The target is a MafI family immunity protein from Lelliottia aquatilis: MNANYDKIEKKFGELINSLKEIFTQSELNEVIEFIKHNEFGLAFDTTIDIIIEESKIIDKDTFHLITNLCTAMELDLDNTSNKLSHHVH

The starting binder is a nanobody (VHH) of 117 residues: QVQLVESGGGLVQAGGSLRLSCAASGITIIGFEMAWYRQDPGKQRALVARITFVGRTDYDDSVKGRFTISRDNAKNTVHLQMNSLKPEDTAVYYCNALDLSTDRNYWGQGTQVTVSS

A model of the two together, with the target as the first chain:
């Protein structure tokens, strides 16, 4: 239980580091607040929504961090990949 | 180039207070775990206080209730408020930044805190 939450939080930390040149500070703070309160599902959904709605372009390393996080959280990987298909260069 | 620069140390009487500051450059601390360590002569550095990238804090038992770590991501700074100081708190204090994506640590130069009885 606690070890799994620690694993997911660490992966979010890695993702936040990769996004700090892409997301605004306000966008990062919003995601971090969800992580702080263990709302990992909302943190993940918010991250995806920001990428799509603000037309962000992420590199393949950042995409792999997202898919690894998706797998660790047991979320729908195919759905996530399809949503991001036009945002990865 | 990554730099962590500590300030705010000095000489203070027992029962007094100091506020240590750590200014980071060459990195943006928002995704980093930040910490303060202390080092006594001839000993290894020991954790004093830690603050995660989400703002959760952890303290060595000897300083709980007296010291408070905080971070200001917008100003790229970390602080250690040191209250009710004791002679046993005398040490060199170091700022530490842990990069969560690489597990790499960055260290400051240290600032001397001396507490006289």
């Amino acid at each position: 239980m606690n070890a799994n939450y620690d694993k997911i939080e660490k992966k979010f930390g890695e993702l936040i580091n990769s996004l700090k040149e892409i997301f605004t500070q306000s966008e990062l703070n919003e995601v971090i607040e969800f992580i702080k309160h263990n709302e990992f599902g909302l943190a993940f959904d918010t991250t995806i929504d920001i990428i799509i709605e603000e037309s962000k372009i992420i590199d393949k390393d950042t995409f792999h961090l997202i898919t690894n996080l998706c797998t660790a959280m047991e979320l729908d990987l195919d759905n996530t990949s399809n949503k991001l298909s036009h945002h990865v260069h | 180039q990554v730099q962590l620069v500590e300030s705010g140390g000095g000489l203070v009487q027992a029962g007094g207070s100091l506020r240590l500051s750590c200014a980071a450059s060459g990195i943006t601390i928002i995704g980093f775990e930040m910490a303060w360590y202390r080092q006594d002569p001839g000993k290894q550095r020991a954790l004093v206080a830690r603050i995660t990238f989400v703002g959760r804090t952890d303290y060595d038992d000897s300083v709980k209730g007296r010291f408070t770590i905080s971070r200001d991501n917008a100003k790229n700074t970390v602080h250690l408020q040191m209250n009710s100081l004791k002679p046993e708190d005398t040490a060199v204090y170091y700022c530490n930044a842990l990069d969560l994506s690489t597990d790499r640590n960055y260290w400051g130069q240290g600032t001397q805190v001396t507490v006289s009885s």

The site is a mostly helical surface of the target, including the stretches from Glu9 to Lys20 and from Gln25 to Lys36, with Asn38 in a loop nearby. The nanobody meets it with all three binding loops, CDR1, CDR2 and CDR3. Residues are numbered sequentially along each chain, not by an antibody scheme.

Every structure here is predicted, and every effect comes from comparing computed interfaces, not from measurement. Each step makes one swap in the parent sequence, meaning the best design so far.

## Step 1: G31R

The binder's Gly31, in CDR1, makes a backbone hydrogen bond to target Asn17. Adding G31R to the binder is predicted to make binding much weaker, so the swap is dropped. The variant cannot be placed reliably on the target. With the backbone this close to the helix, there is probably little room for a long side chain.

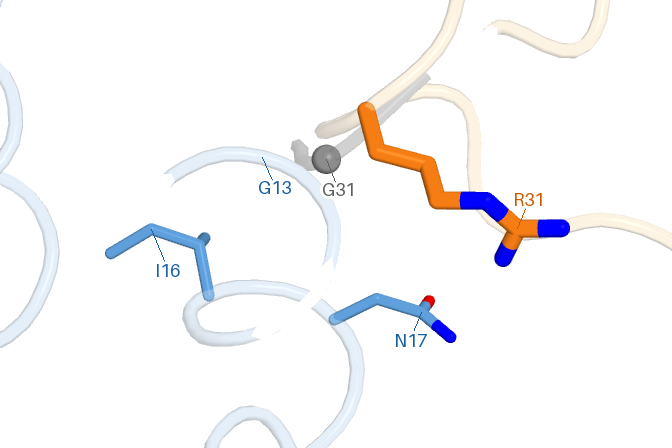
G31R beside target Gly13, Ile16 and Asn17, with the old residue in gray, the new side chain in orange and the target's residues in blue. The close-ups each come from a single predicted structure, whose polar contacts are dashed; the discussion ignores those that don't recur across predictions.

## Step 2: V54F

Val54, in CDR2, rests against target Ile32, Ile35 and Lys36. The predicted effect of V54F on binding is detrimental, and valine stays. No dependable binding geometry emerges. Phenylalanine keeps the position hydrophobic, which points to its size or shape as the likely problem.

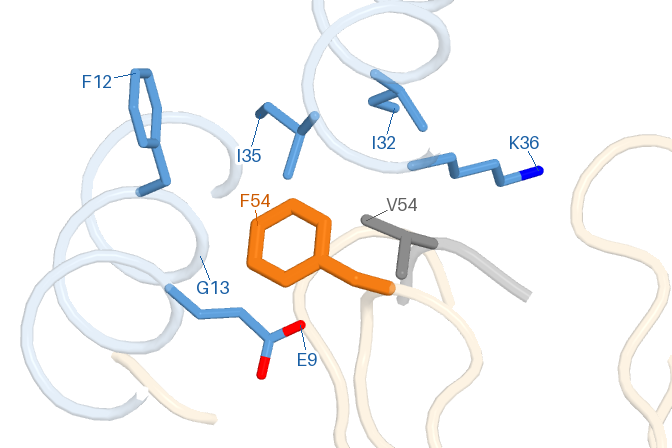
V54F among target Glu9, Phe12, Gly13, Ile32, Ile35 and Lys36.

## Step 3: L98Y

Leu98, in CDR3, has no consistent contact with the target. The binder bearing L98Y is expected to stick to the target better than the parent sequence, and the swap is carried forward.

Tyr98 makes no consistent contact either, while the binder's Thr28 loses its packing against target Lys20. The contacts do not explain the gain, though an indirect effect on the shape of CDR3 is possible.

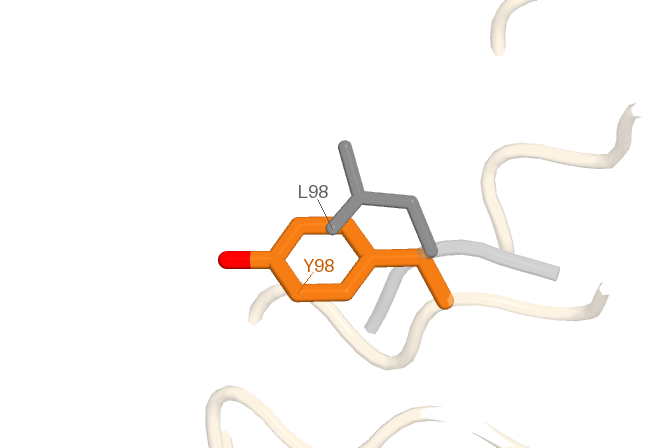
L98Y, with no target residue near enough to be drawn.

## Step 4: V54W

In the new parent sequence, Val54 touches target Ile35 and Lys36. Carrying V54W, the binder is severely impaired in predicted binding, and the swap is set aside. Its position on the target is uncertain. Tryptophan is larger still than phenylalanine, and the two results together suggest that space here is limited.

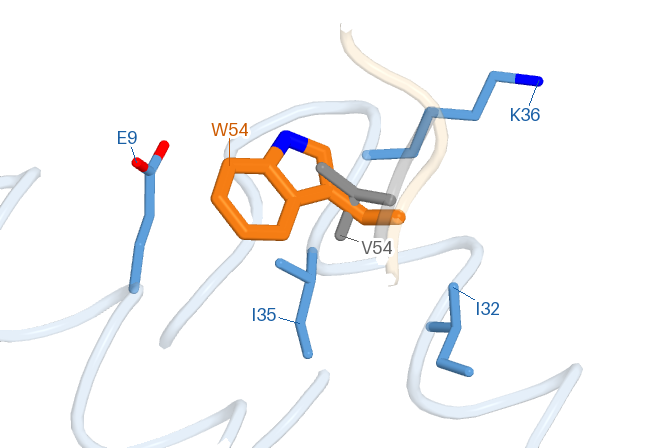
V54W next to target Glu9, Ile32, Ile35 and Lys36.

## Step 5: G31R with Tyr98 in place

The binder's Gly31 still hydrogen bonds through its backbone to target Asn17. Bearing the G31R swap, the binder is computed to bind far less strongly, so glycine remains. Again there is no trustworthy complex to inspect. The same result in both backgrounds suggests a local cause, such as crowding or a backbone shape that glycine adopts more easily.

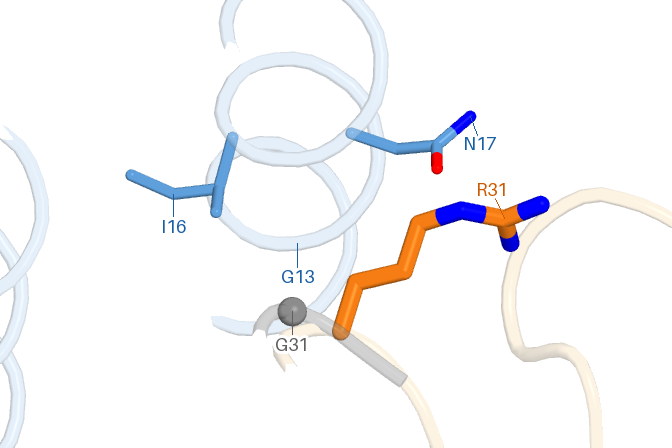
G31R in the Tyr98 binder, with target Gly13, Ile16 and Asn17.

## Step 6: D99T

Asp99, in CDR3, only grazes target Asn17. Introducing D99T is predicted to weaken binding, and aspartate is kept. The variant has no well-defined placement, and so faint an original contact hardly accounts for the loss. The aspartate may help hold its own loop in shape.

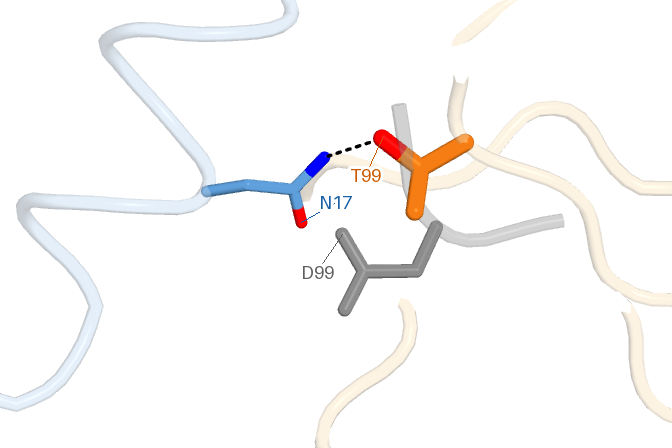
D99T near target Asn17.

## Step 7: R56I

Arg56, in CDR2, forms a salt bridge with target Glu9 and hydrogen bonds to the target's Asn38 and Lys36 backbone. The computed effect of R56I on binding is strongly detrimental, so the parent sequence stands. The new contacts cannot be read with confidence. Isoleucine's side chain has neither a charge nor a hydrogen bond donor, so it presumably gives up this whole polar network.

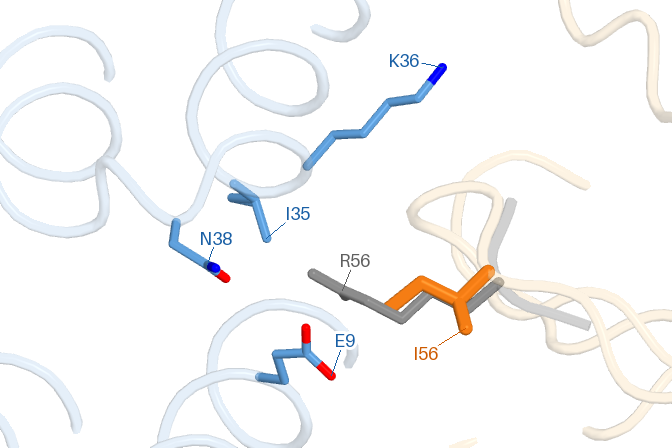
R56I with target Glu9, Ile35, Lys36 and Asn38.

## Step 8: F53G

Phe53, in CDR2, nestles among target Glu9, Phe12, Gly13, Ile32 and Ile35. With F53G, the binder is expected to stick far worse than the parent sequence, and the swap is discarded. No convincing complex is found. Removing the ring probably leaves a largely hydrophobic hollow between the helices unfilled.

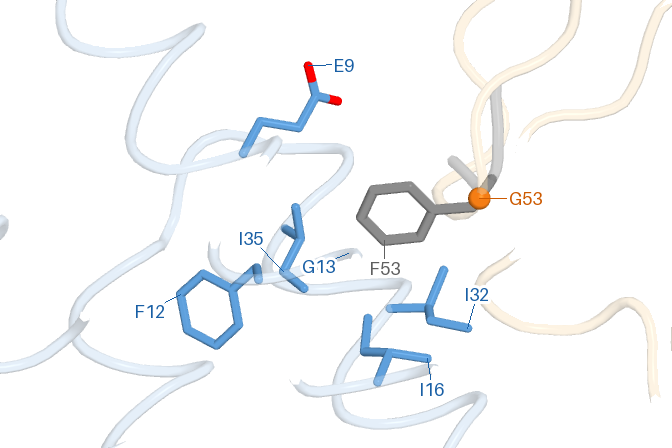
F53G amid target Glu9, Phe12, Gly13, Ile16, Ile32 and Ile35.

## Step 9: S101T

Ser101, in CDR3, lies against target Glu14. Carrying S101T, the binder is essentially unchanged in modelled binding, so the parent sequence keeps serine.

Thr101 trades the Glu14 contact for a hydrogen bond to target Asn17, and the binder's Asp99 also gains one to Asn17. New hydrogen bonds need not bring a net benefit, and these may do little more than replace bonds to water.

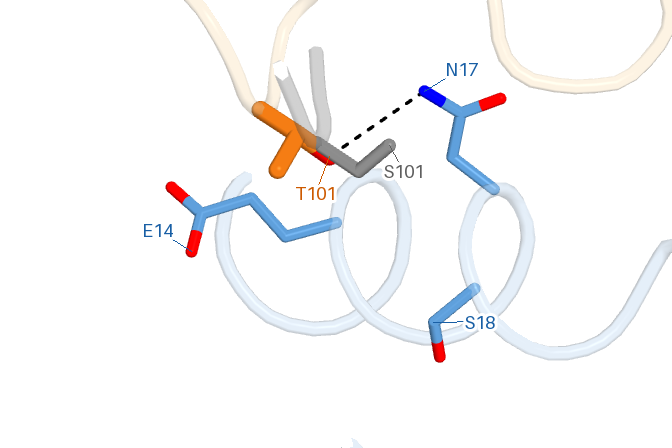
S101T beside target Glu14, Asn17 and Ser18.

## Step 10: I30E

Ile30, in CDR1, sits against target Lys20, Leu28 and Ile32. Bearing I30E, the binder is predicted to bind much less strongly, and isoleucine stays. The variant settles into no reliable arrangement. Although target Lys20 offers a positive charge nearby, pressing a carboxylate against the target's Leu28 and Ile32 probably costs more than any pairing could repay.

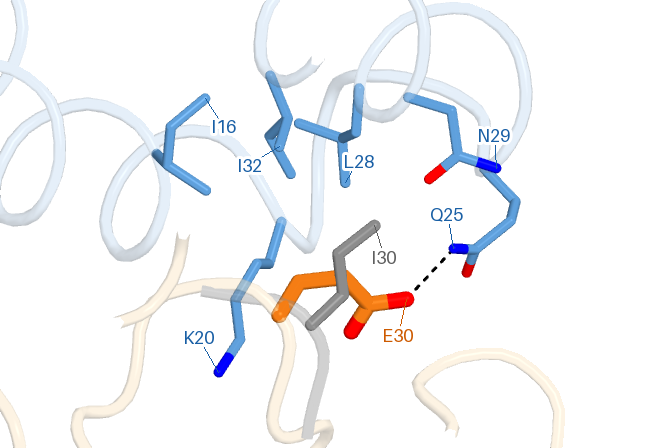
I30E surrounded by target Ile16, Lys20, Gln25, Leu28, Asn29 and Ile32.

## Step 11: R56S

This swap puts a small polar residue in place of the binder's Arg56, the partner of target Glu9, Lys36 and Asn38. Adding R56S is expected to make binding weaker, and it is not kept. How the variant docks is unclear. Serine can form hydrogen bonds, but it is uncharged and likely too short to reach arginine's partners.

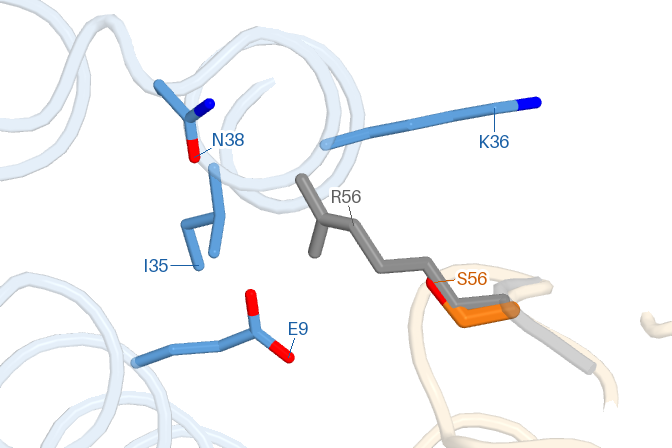
R56S near target Glu9, Ile35, Lys36 and Asn38.

## Step 12: I30T

Threonine now replaces the binder's Ile30, which touches target Lys20, Leu28 and Ile32. The modelled effect of I30T on binding is unfavorable, leaving the parent sequence as it is.

Thr30 still touches target Leu28 and adds a hydrogen bond to target Gln25, but the rest of the packing is gone. Elsewhere, the binder's Asp99 gains a hydrogen bond to target Asn17, while its Thr28 loses a backbone hydrogen bond to target Lys20. The new bonds apparently do not cover the losses. Like glutamate, threonine seems a poor substitute for a hydrophobic side chain here.

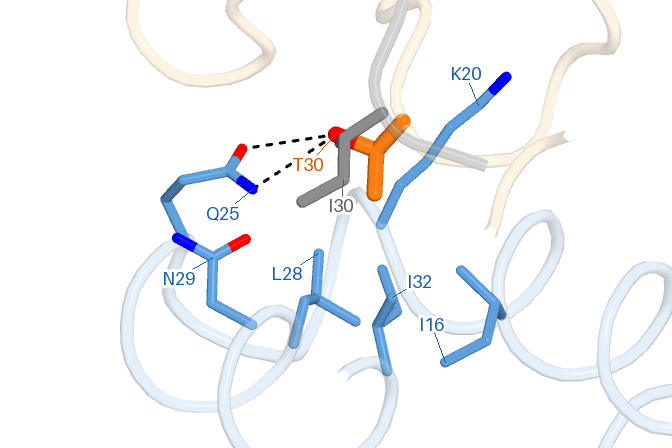
I30T with target Ile16, Lys20, Gln25, Leu28, Asn29 and Ile32.

## Step 13: R56N

Here an amide side chain replaces the binder's Arg56, which links target Glu9, Lys36 and Asn38. The binder bearing R56N is predicted to stick far worse than the parent sequence, so arginine is retained. No clear binding mode appears. Isoleucine, serine and asparagine are all shorter and neutral, which suggests that the position needs reach, positive charge or both.

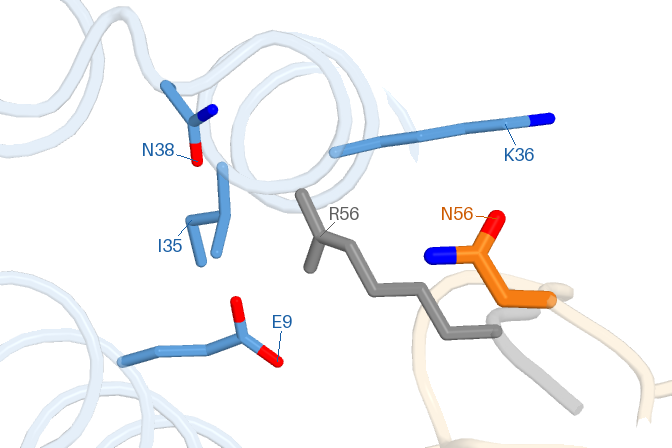
R56N beside target Glu9, Ile35, Lys36 and Asn38.

## Step 14: F53R

The ring of the binder's Phe53 contacts target Glu9, Phe12, Gly13, Ile32 and Ile35. Carrying F53R, the binder is greatly impaired in computed binding, and phenylalanine stays. The variant's placement is too uncertain to assign contacts. Bulk alone seems insufficient: arginine might pair with target Glu9, but its charge is ill suited to the otherwise nonpolar hollow.

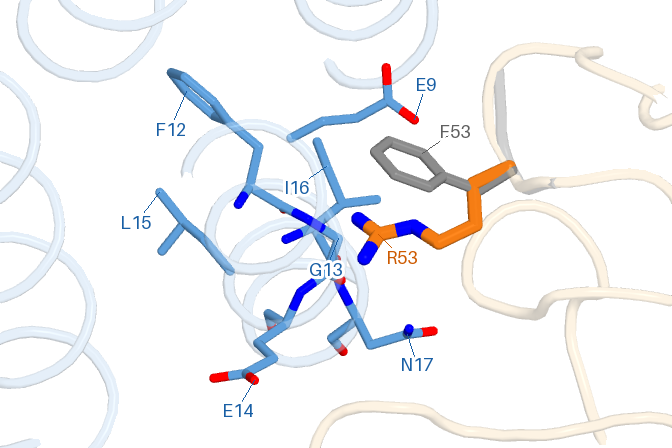
F53R laid onto the pose of the parent sequence, with target Glu9 and Phe12 through Asn17.

## Step 15: S101L

The binder's Ser101 has target Glu14 as its only steady partner. Bearing S101L, the binder is predicted to bind the target much more strongly, and this variant becomes the parent sequence.

Leu101 keeps the contact with target Glu14 and extends to the target's Asn17, Ser18 and Leu65. The gain probably comes from burying surface that serine and threonine are too small to cover. Even polar target residues have carbon atoms against which a leucine can pack.

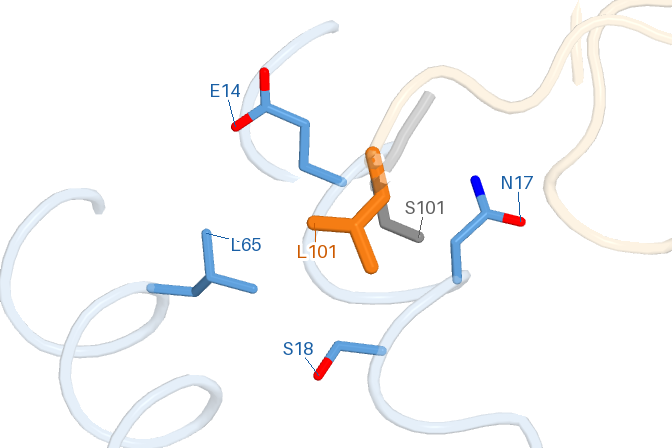
S101L among target Glu14, Asn17, Ser18 and Leu65.

## Step 16: F32D

Phe32, in CDR1, leans on target Lys20. Adding F32D to the binder is expected to make binding tighter, and the swap joins L98Y and S101L in the parent sequence. Asp32 forms a salt bridge with that same lysine. A complementary charge appears to suit it better than an aromatic ring does.

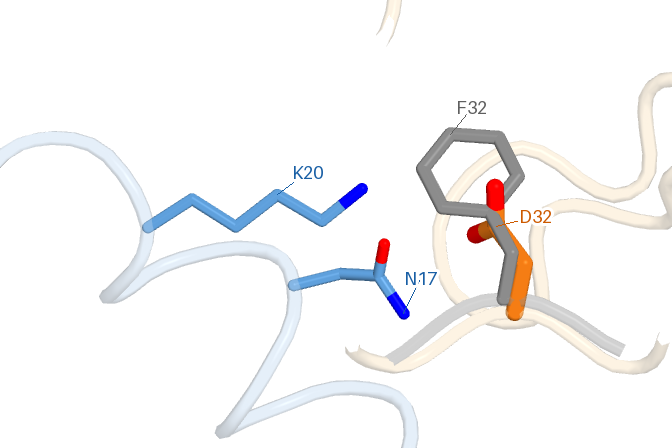
F32D next to target Asn17 and Lys20.

## Step 17: D32E

The binder's Asp32 now pairs with target Lys20, and glutamate lengthens it by one carbon. The predicted effect of D32E on binding is about neutral, so aspartate stays. Glu32 preserves the salt bridge. The flexible lysine can probably adjust to either length, making charge the more important property.

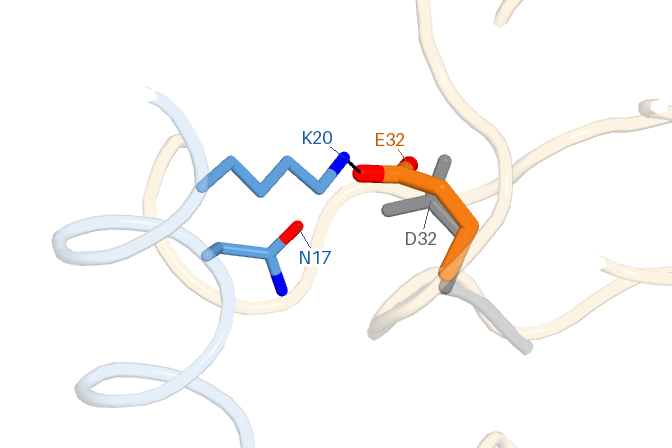
D32E with target Asn17 and Lys20.

## The resulting design

The best design overall carries F32D+L98Y+S101L: QVQLVESGGGLVQAGGSLRLSCAASGITIIGDEMAWYRQDPGKQRALVARITFVGRTDYDDSVKGRFTISRDNAKNTVHLQMNSLKPEDTAVYYCNAYDLLTDRNYWGQGTQVTVSS

It is predicted to bind far better than the starting nanobody, and its interface is modelled with confidence. In this complex, the binder's Leu101 covers target Glu14, Asn17 and Ser18, without a steady contact to target Leu65. The binder's framework also takes part, through a backbone hydrogen bond from Asn73 to target Gln25.

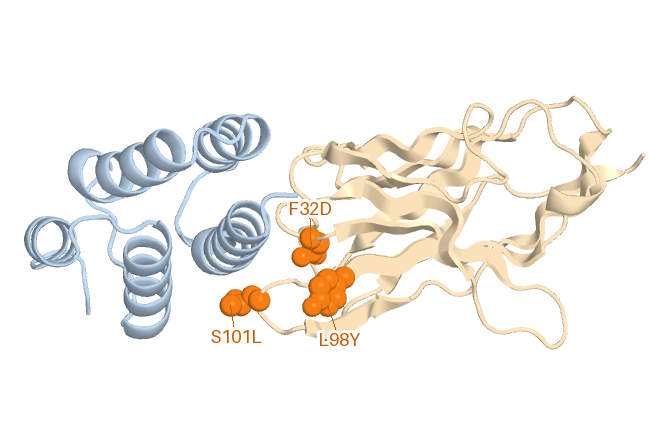
The whole final complex, with the target in pale blue, the binder in pale orange and the side chains that differ from the start as orange spheres.

## What this target wants from a binder

The predictions favor a hydrophobic center: the binder's Phe53 ring against target Phe12, Gly13, Ile32 and Ile35, its Ile30 against target Leu28 and Ile32, and a compact Val54 beside target Ile35. Around that center they favor matched charges, with the long Arg56 reaching target Glu9 and either acidic residue at binder position 32 meeting target Lys20. In CDR3 they prefer leucine at 101 for its broader packing, along with Tyr98 and Asp99, whose roles the contacts leave unexplained.

In the binder, the predictions argue against arginine in place of Gly31, large aromatics at 54, polar or acidic residues at 30, glycine or arginine at 53, and shorter neutral residues at 56. At this site, they reward wider packing and a well-placed charge more than extra hydrogen bonds alone.